# A nanobody against S-adenosylmethionine:tRNA-ribosyltransferase-isomerase

The target is S-adenosylmethionine:tRNA-ribosyltransferase-isomerase from Rhodanobacteraceae, or possibly one domain of it.

Target sequence: MIRRADPPRQIPVFMVQLPDDELSDTIRACVLQMLGARGTGTTIDIHDAARSVALRIGCDWRDLMRPLRTVATTMIEAGILDATQGEAAVDIRHARGPVRLRLREAAPAWPD

Starting nanobody, numbered sequentially rather than by an antibody scheme: EVQLVESGGGLVQAGGSLRLSCVASGIDVGEEGFAWYRQPPGNERDWVATIYLRDPVYADSVKGRFTVSRDNAKNTLYLQMNSLEPEDTATYYCWDYKNRIWGQGTLVTVSS

The two are predicted to dock like this:
Amino acid sequence: MIRRADPPRQIPVFMVQLPDDELSDTIRACVLQMLGARGTGTTIDIHDAARSVALRIGCDWRDLMRPLRTVATTMIEAGILDATQGEAAVDIRHARGPVRLRLREAAPAWPD
Amino acid sequence: EVQLVESGGGLVQAGGSLRLSCVASGIDVGEEGFAWYRQPPGNERDWVATIYLRDPVYADSVKGRFTVSRDNAKNTLYLQMNSLEPEDTATYYCWDYKNRIWGQGTLVTVSS
């Protein structure tokens, strides 16, 4: 578990309509940190990602599931992450059952 | 056409510093997600850092020592590497997530 004391805001998620940038940036940074810490090719459970963000900002992780899915979707569209169930790529917004995230791997071979 | 060109690698003693550059053409550095990766001799590629939107995120092994920045006017990403250790020896690559384009790499050798 990684704790950081540097986020400039501690605004409750449920009450204030934050500029999407601040919450989204926090989610993005936390997800990337978790994946980087686990090494290349590893995955994290989306609920563990939510719990990690919740610890960082001091809220109930269940309230973060919708924002997390939205941010993860944008990161998948940008080519940064993959979402999977087992070996299959999935649409994180509509997947049922356990979903895992990972950094999208660079091509296995260098471009020629 | 999209191209990424790394430079700034070389030989440096442990404890020293280097700054790597990644000059992009055909794309806007400020609008896309980029990463730095490195490949130590005889080993797998390791993720170093990602920059997407505002704040970069770092692998634990380099956090506090490496800093990613960008200069939109020069369309260039930088990797400032401080407190270098022999384990940082690798060919360093920049990566454009959206276009799936690597640069050619620049070799960094850290001697003890």
């Amino acid at each position: 578990m990684i704790r950081r004391a540097d986020p400039p805001r501690q605004i409750p998620v449920f009450m204030v309509q934050l500029p999407d940038d601040e919450l989204s940036d926090t989610i993005r940074a936390c997800v990337l940190q978790m994946l980087g810490a686990r090494g290349t090719g590893t995955t994290i459970d989306i609920h563990d990602a939510a719990r990690s963000v919740a610890l960082r900002i001091g809220c109930d992780w269940r309230d973060l599931m919708r924002p997390l899915r939205t941010v993860a979707t944008t990161m998948i569209e940008a080519g940064i992450l993959d979402a999977t169930q087992g070996e299959a790529a999935v649409d994180i917004r509509h997947a049922r059952g356990p979903v895992r995230l990972r950094l999208r791997e660079a091509a296995p071979a260098w471009p020629d | 056409e999209v191209q990424l060109v790394e430079s700034g690698g070389g030989l440096v003693q442990a404890g020293g510093s280097l700054r790597l550059s990644c000059v992009a053409s055909g794309i806007d550095v400020g609008e896309e997600g980029f990463a730095w990766y490195r490949q130590p001799p005889g080993n797998e590629r390791d993720w170093v850092a990602t920059i997407y939107l505002r704040d970069p995120v770092y692998a634990d092994s380099v956090k506090g020592r490496f800093t990613v920045s960008r200069d939109n006017a020069k369309n260039t990403l930088y990797l400032q590497m401080n407190s270098l250790e022999p384990e940082d020896t690798a060919t360093y690559y920049c990566w454009d997530y959206k276009n799936r384009i690597w640069g050619q790499g620049t070799l960094v050798t850290v001697s003890s």

All structures, and the effect of every replacement, are model predictions rather than measurements.

## The target-facing side of CDR2 and CDR3

The first candidate, Tyr52Ile in the binder's CDR2, is a poorer predicted binder than the starting design. Tyr52 rests against target Ala78 and Ile80, where a helix gives way to a loop, and with isoleucine there the model cannot place the binder with confidence. Isoleucine is hydrophobic, but it is shorter and has no flat ring, so this patch may need reach and shape as well as a nonpolar surface. The starting design remains the incumbent, the best design so far.

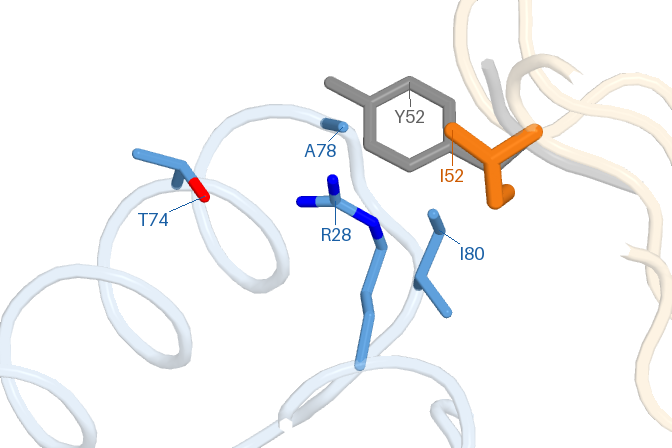
Tyr52Ile laid onto the earlier pose, with the old side chain in gray, the new one in orange, and target Arg28, Thr74, Ala78 and Ile80 in blue. Dashes in these pictures mark polar contacts in a single prediction; the text goes by what most predictions agree on, which may be fewer bonds.

Val57Tyr/Tyr58Leu/Tyr97Thr is predicted to be deleterious and is dropped. In the incumbent's CDR2, Val57 lies against Ala29, Leu32 and Gln33 on a target helix, and Tyr58 has a backbone hydrogen bond with that same Gln33. In CDR3, Tyr97 covers target Gly79 and Ile80. The candidate has no reliable pose. A large ring at 57 could crowd the helix, and threonine at 97 could leave the target loop uncovered, but their effects cannot be separated.

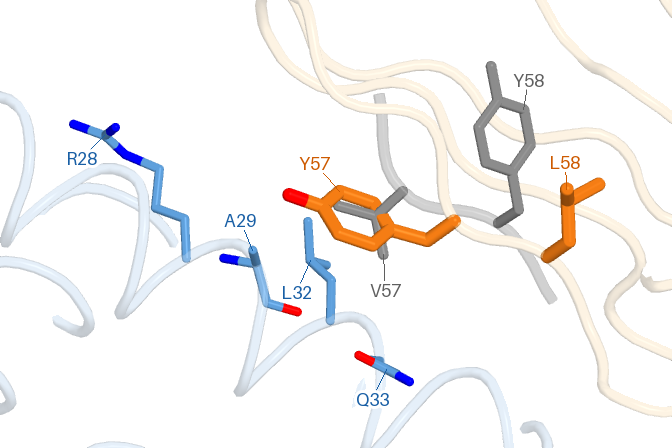
Val57Tyr and Tyr58Leu beside target Arg28, Ala29, Leu32 and Gln33.

With Tyr58Phe/Tyr97Leu/Arg100Lys, the nanobody is less likely to bind, by the model, and the incumbent stays. Its position on the target becomes uncertain. Two of the replacements are conservative: phenylalanine keeps the ring at 58, and lysine keeps the positive charge that CDR3's Arg100 holds close to the likewise positive target Arg104. Losing the ring at 97 is therefore a reasonable suspect, though this candidate does not isolate it.

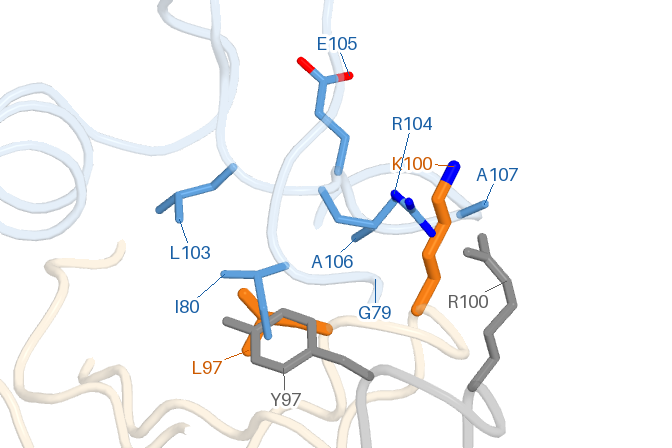
Tyr97Leu and Arg100Lys with target Gly79, Ile80 and the stretch from Leu103 to Ala107.

## CDR1 and the rim of the interface

Gly33Ala/Arg54Lys/Lys98Tyr gives a better predicted binder and becomes the incumbent. In CDR1, Gly33 has no stable contact, whereas Ala33 touches target Ile80, a nonpolar partner suited to its methyl group. In CDR2, Arg54 lies against target Asp21 and forms a salt bridge with Asp25, and Lys54 holds neither in this pose. Binder position 98 in CDR3 only grazes the target, before and after. The new packing on Ile80 is a plausible source of the gain, but any of the three replacements could contribute.

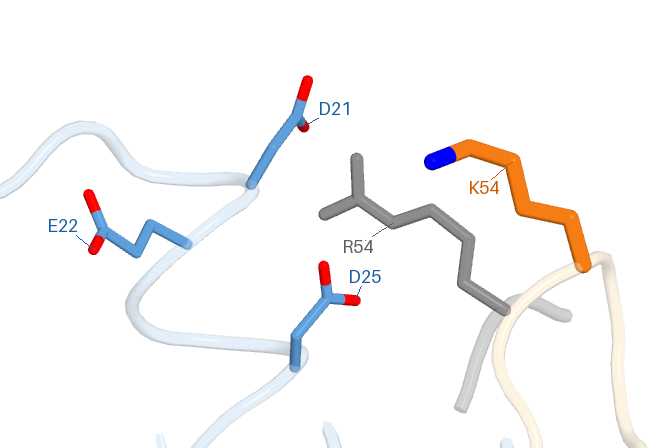
Arg54Lys near target Asp21, Glu22 and Asp25.

Tyr58Asn is predicted to be neutral, so the incumbent keeps its tyrosine. The backbone hydrogen bond with target Gln33 is present with either residue. A main-chain interaction need not depend on the side chain, which may be why a small amide can stand in for an aromatic ring here.

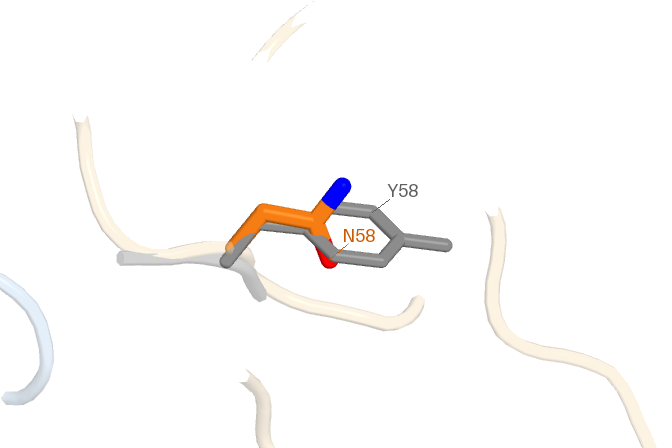
Tyr58Asn, with no target residue near enough to be drawn.

## Around target Leu32 and Ile80

Thr50Ala/Asp55Gln/Val57Tyr, all in CDR2, makes the nanobody much less likely to bind, by the model, and is discarded. In the incumbent, Thr50 and Val57 both touch target Leu32, while Asp55 has no lasting contact. The candidate yields no dependable complex. This is another loss with tyrosine at 57, consistent with limited room against the helix, although shrinking Thr50 or removing the charge at 55 could also be responsible.

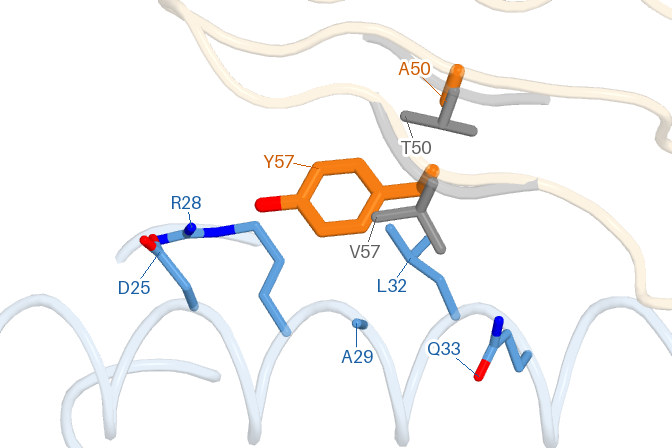
Val57Tyr and Thr50Ala laid onto the earlier pose, beside target Arg28, Ala29, Leu32 and Gln33.

Tyr97Ser is predicted to be strongly deleterious and is not kept. The binder's tyrosine lies across target Gly79 and Ile80, and with serine the model no longer finds a convincing pose. Glycine leaves the backbone exposed, which suits a broad, flat ring. Serine retains a hydroxyl but almost none of that surface, suggesting that the ring is what counts.

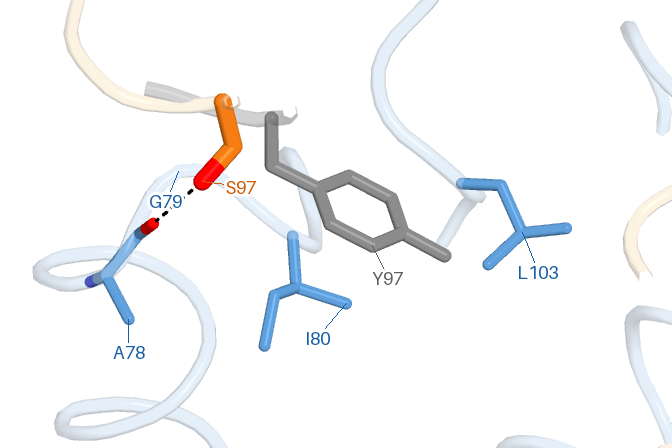
Tyr97Ser with target Ala78, Gly79, Ile80 and Leu103.

Tyr52Ala produces a far poorer predicted binder, leaving the incumbent in place. The ring that meets target Ala78 and Ile80 is cut back to a methyl group, and the binder cannot be placed reliably. Together with the isoleucine result, this suggests that smaller aliphatic side chains cannot cover the surface that Tyr52 does.

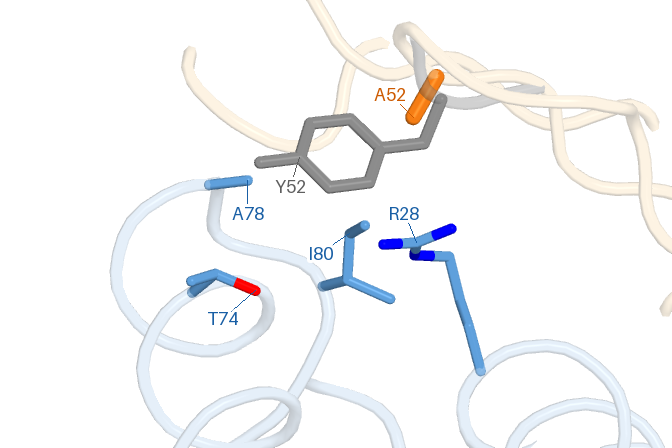
Tyr52Ala laid onto the earlier pose, among target Arg28, Thr74, Ala78 and Ile80.

By the model, Lys54Arg/Pro56Val/Asn99Ser is less likely to bind, and it is set aside. Arg54 recovers its salt bridge with target Asp25, while binder positions 56 and 99 make no stable contact in either form. The pose shifts: framework Tyr37 gains target Ala106, framework Trp47 leaves target Leu32 and Gln33, and binder Thr50 also leaves Leu32. These contacts do not establish a cause, but restoring the salt bridge is not enough to make the combination favorable.

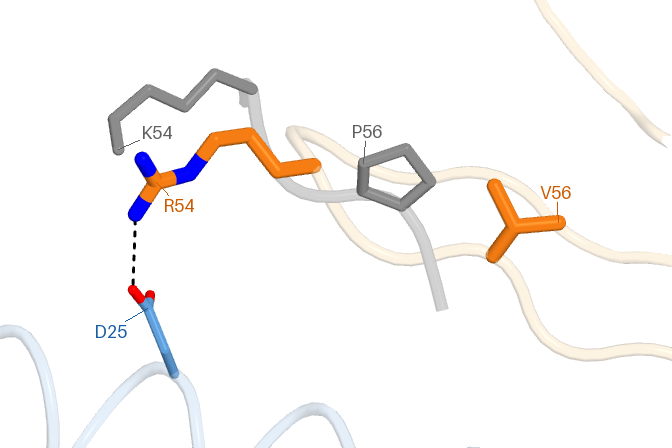
Lys54Arg and Pro56Val with target Asp25.

Tyr97Ile is a much poorer predicted binder, and the incumbent is unchanged. Packing on target Gly79 and Ile80 gives way to an uncertain pose, as it does with serine. Hydrophobicity alone appears insufficient at 97, probably because a branched side chain cannot lie along the target loop as a ring can.

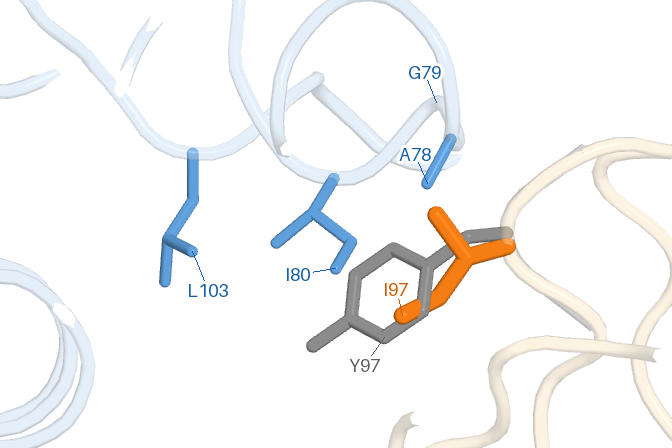
Tyr97Ile laid onto the earlier pose, next to target Ala78, Gly79, Ile80 and Leu103.

## CDR2 along the helix from Asp25 to Gly36

Val57Ile is predicted to be beneficial and is carried forward. Valine contacts target Ala29, Leu32 and Gln33. Isoleucine, one carbon larger, keeps Leu32 and reaches Gly36 farther along the helix, as well as Leu103 on a target strand. The pose shifts, bringing binder Tyr37 onto target Ala106, Trp47 onto target Thr40 and Thr50 onto target Ile80.

The longer side chain may fit this nonpolar surface better, or the gain may come from the reseating as a whole. Binder Trp47 and Thr50 give up the same helix contacts as in Lys54Arg/Pro56Val/Asn99Ser, so losing those is not necessarily harmful.

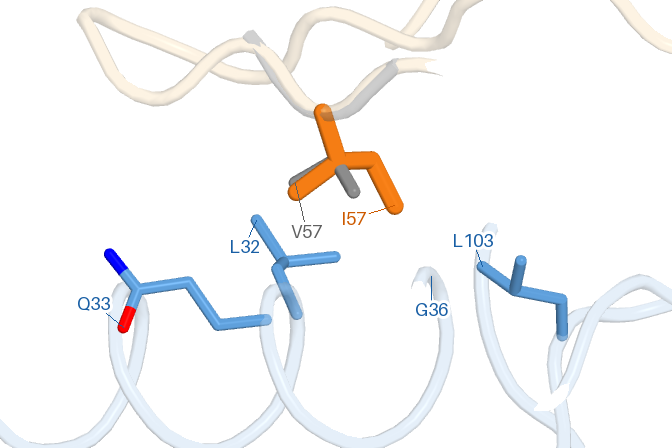
Val57Ile, with the old binder laid onto the new pose, beside target Leu32, Gln33, Gly36 and Leu103.

The candidate Asp55Ser/Ile57His/Tyr97Leu is far less likely to bind, by the model, and is rejected. In the incumbent's new pose, Asp55 forms a salt bridge with target Arg28 and touches Ala29. The candidate removes that charge, puts a polar ring where Ile57 meets the target's leucines, and takes away the Tyr97 ring. No trustworthy pose results. The single replacements at 97 make that position a likely contributor, but the others may add to the loss.

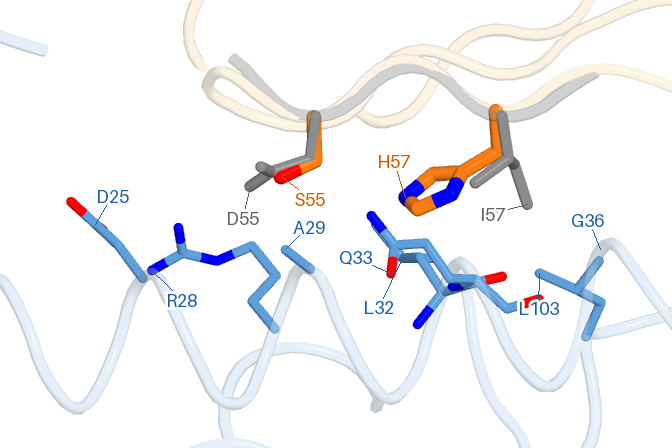
Ile57His and Asp55Ser laid onto the earlier pose, with target Arg28, Ala29, Leu32, Gly36 and Leu103.

Pro56Thr makes a better predicted binder, which takes over as the incumbent. Neither residue has a stable contact with the target, and the only contact change is that binder Tyr52 no longer touches target Met75. The contacts do not explain the gain. One possibility is that removing proline's backbone constraint lets CDR2 settle more comfortably.

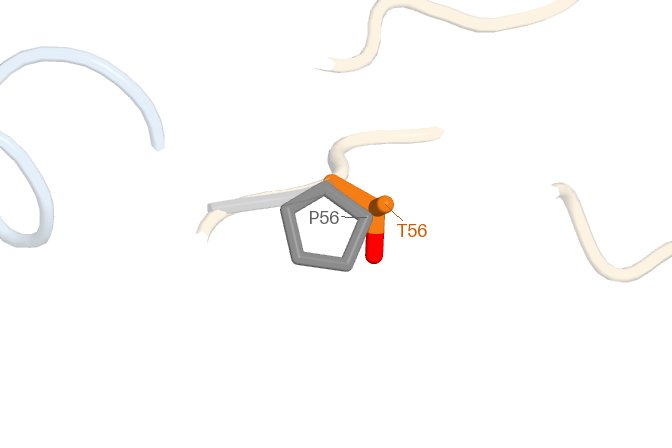
Pro56Thr, with no target residue within drawing distance.

## The CDR loops around target Ala78 and Arg28

With Glu32Ala/Phe34Leu/Tyr98Lys, the nanobody is more likely to bind, by the model, and all three replacements are kept. Binder positions 32 and 34 in CDR1 have no steady hold on the target before or after. Tyr98 by now rests on target Ala78, and the original lysine, restored here, does the same. Binder Tyr97 gains a backbone hydrogen bond with target Arg104. The benefit may thus be indirect, through loop positioning, and cannot be assigned to one replacement.

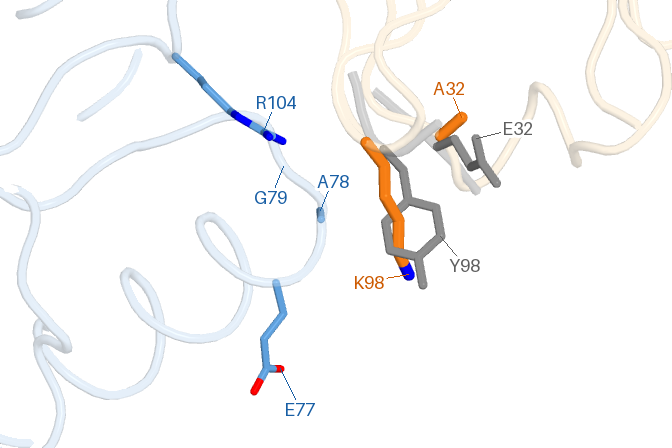
Tyr98Lys and Glu32Ala with target Glu77, Ala78, Gly79 and Arg104.

Leu53Tyr/Ile57Glu/Tyr58Trp is predicted to be highly deleterious, so the incumbent stands. Its Leu53 lies against target Arg28, its Ile57 against Leu32 and Gly36, and its Tyr58 just brushes Gly36. The model cannot settle on a pose for the candidate. A carboxylate at 57 would be costly to bury on this nonpolar surface, though the added bulk at 53 and 58 cannot be ruled out.

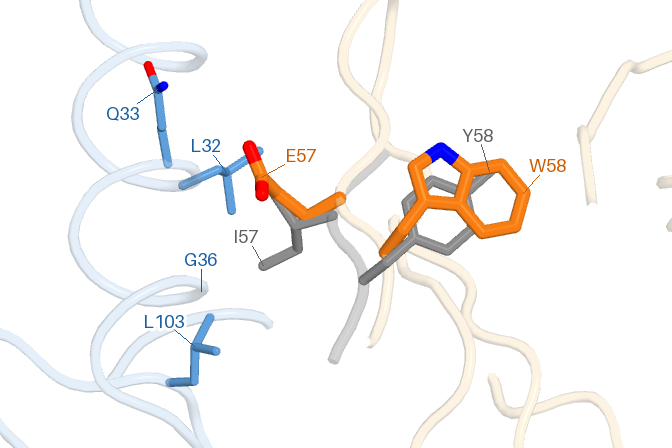
Ile57Glu and Tyr58Trp near target Leu32, Gln33, Gly36 and Leu103.

Tyr52Leu/Leu53Tyr/Lys54Ser is a far poorer predicted binder and is not adopted. The incumbent's Tyr52 spans target Arg28, Ala78 and Ile80, whereas Leu52 keeps Arg28 and exchanges the others for Met75. Binder position 53 touches Arg28 with either side chain. Lys54 now has a salt bridge with target Asp25, which serine cannot make, and the backbone hydrogen bond between binder Tyr97 and target Arg104 also disappears. The result fits the earlier losses at 52, although the missing charge pair may matter too.

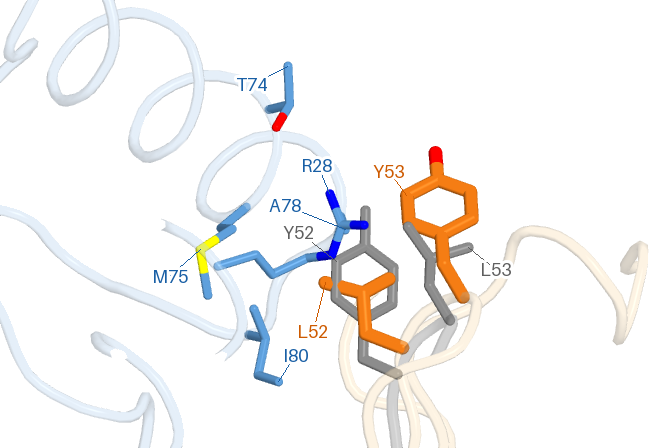
Tyr52Leu and Leu53Tyr with target Arg28, Thr74, Met75, Ala78 and Ile80.

## The whole interface

The best design overall carries Glu32Ala/Gly33Ala/Phe34Leu/Arg54Lys/Pro56Thr/Val57Ile, with position 98 back at lysine. It is a far better predicted binder than the starting nanobody, and its interface is modelled with confidence.

Final sequence: EVQLVESGGGLVQAGGSLRLSCVASGIDVGEAALAWYRQPPGNERDWVATIYLKDTIYADSVKGRFTVSRDNAKNTLYLQMNSLEPEDTATYYCWDYKNRIWGQGTLVTVSS

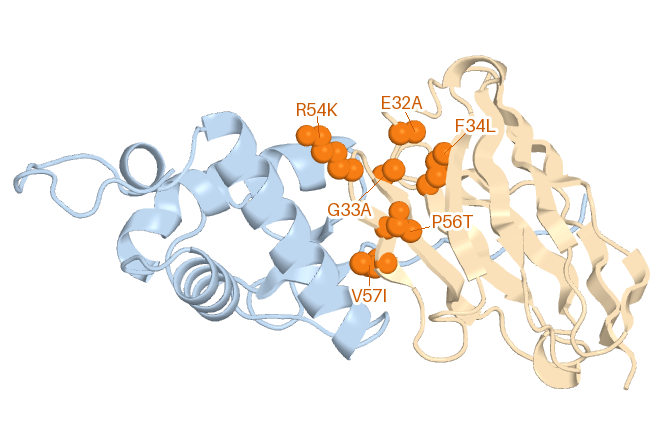
The final complex, with the target in pale blue, the binder in pale orange and the side chains that differ from the start as orange spheres.

## What the target surface asks of a binder

The predictions favor a binder that surrounds target Ile80 and its neighbors Ala78 and Gly79. Binder Tyr52 and Tyr97 carry this patch, with the small Ala33 and Thr50 packing alongside. Against target Leu32 and Gly36, they favor a branched aliphatic side chain at binder position 57, isoleucine over valine.

Around these sites, the modelled complex pairs binder Lys54 with target Asp25 and sets the binder's aromatic Tyr37, Trp95 and Trp102 against the target loop at Ala106, though none of these positions is tested alone. Threonine is favored over proline at binder position 56, while 58 tolerates asparagine in an earlier pose.

The predictions argue most clearly against replacing Tyr52 or Tyr97 with a small or aliphatic residue. Aromatic or charged residues at 57 also look best avoided, although that evidence comes only from candidates with several replacements.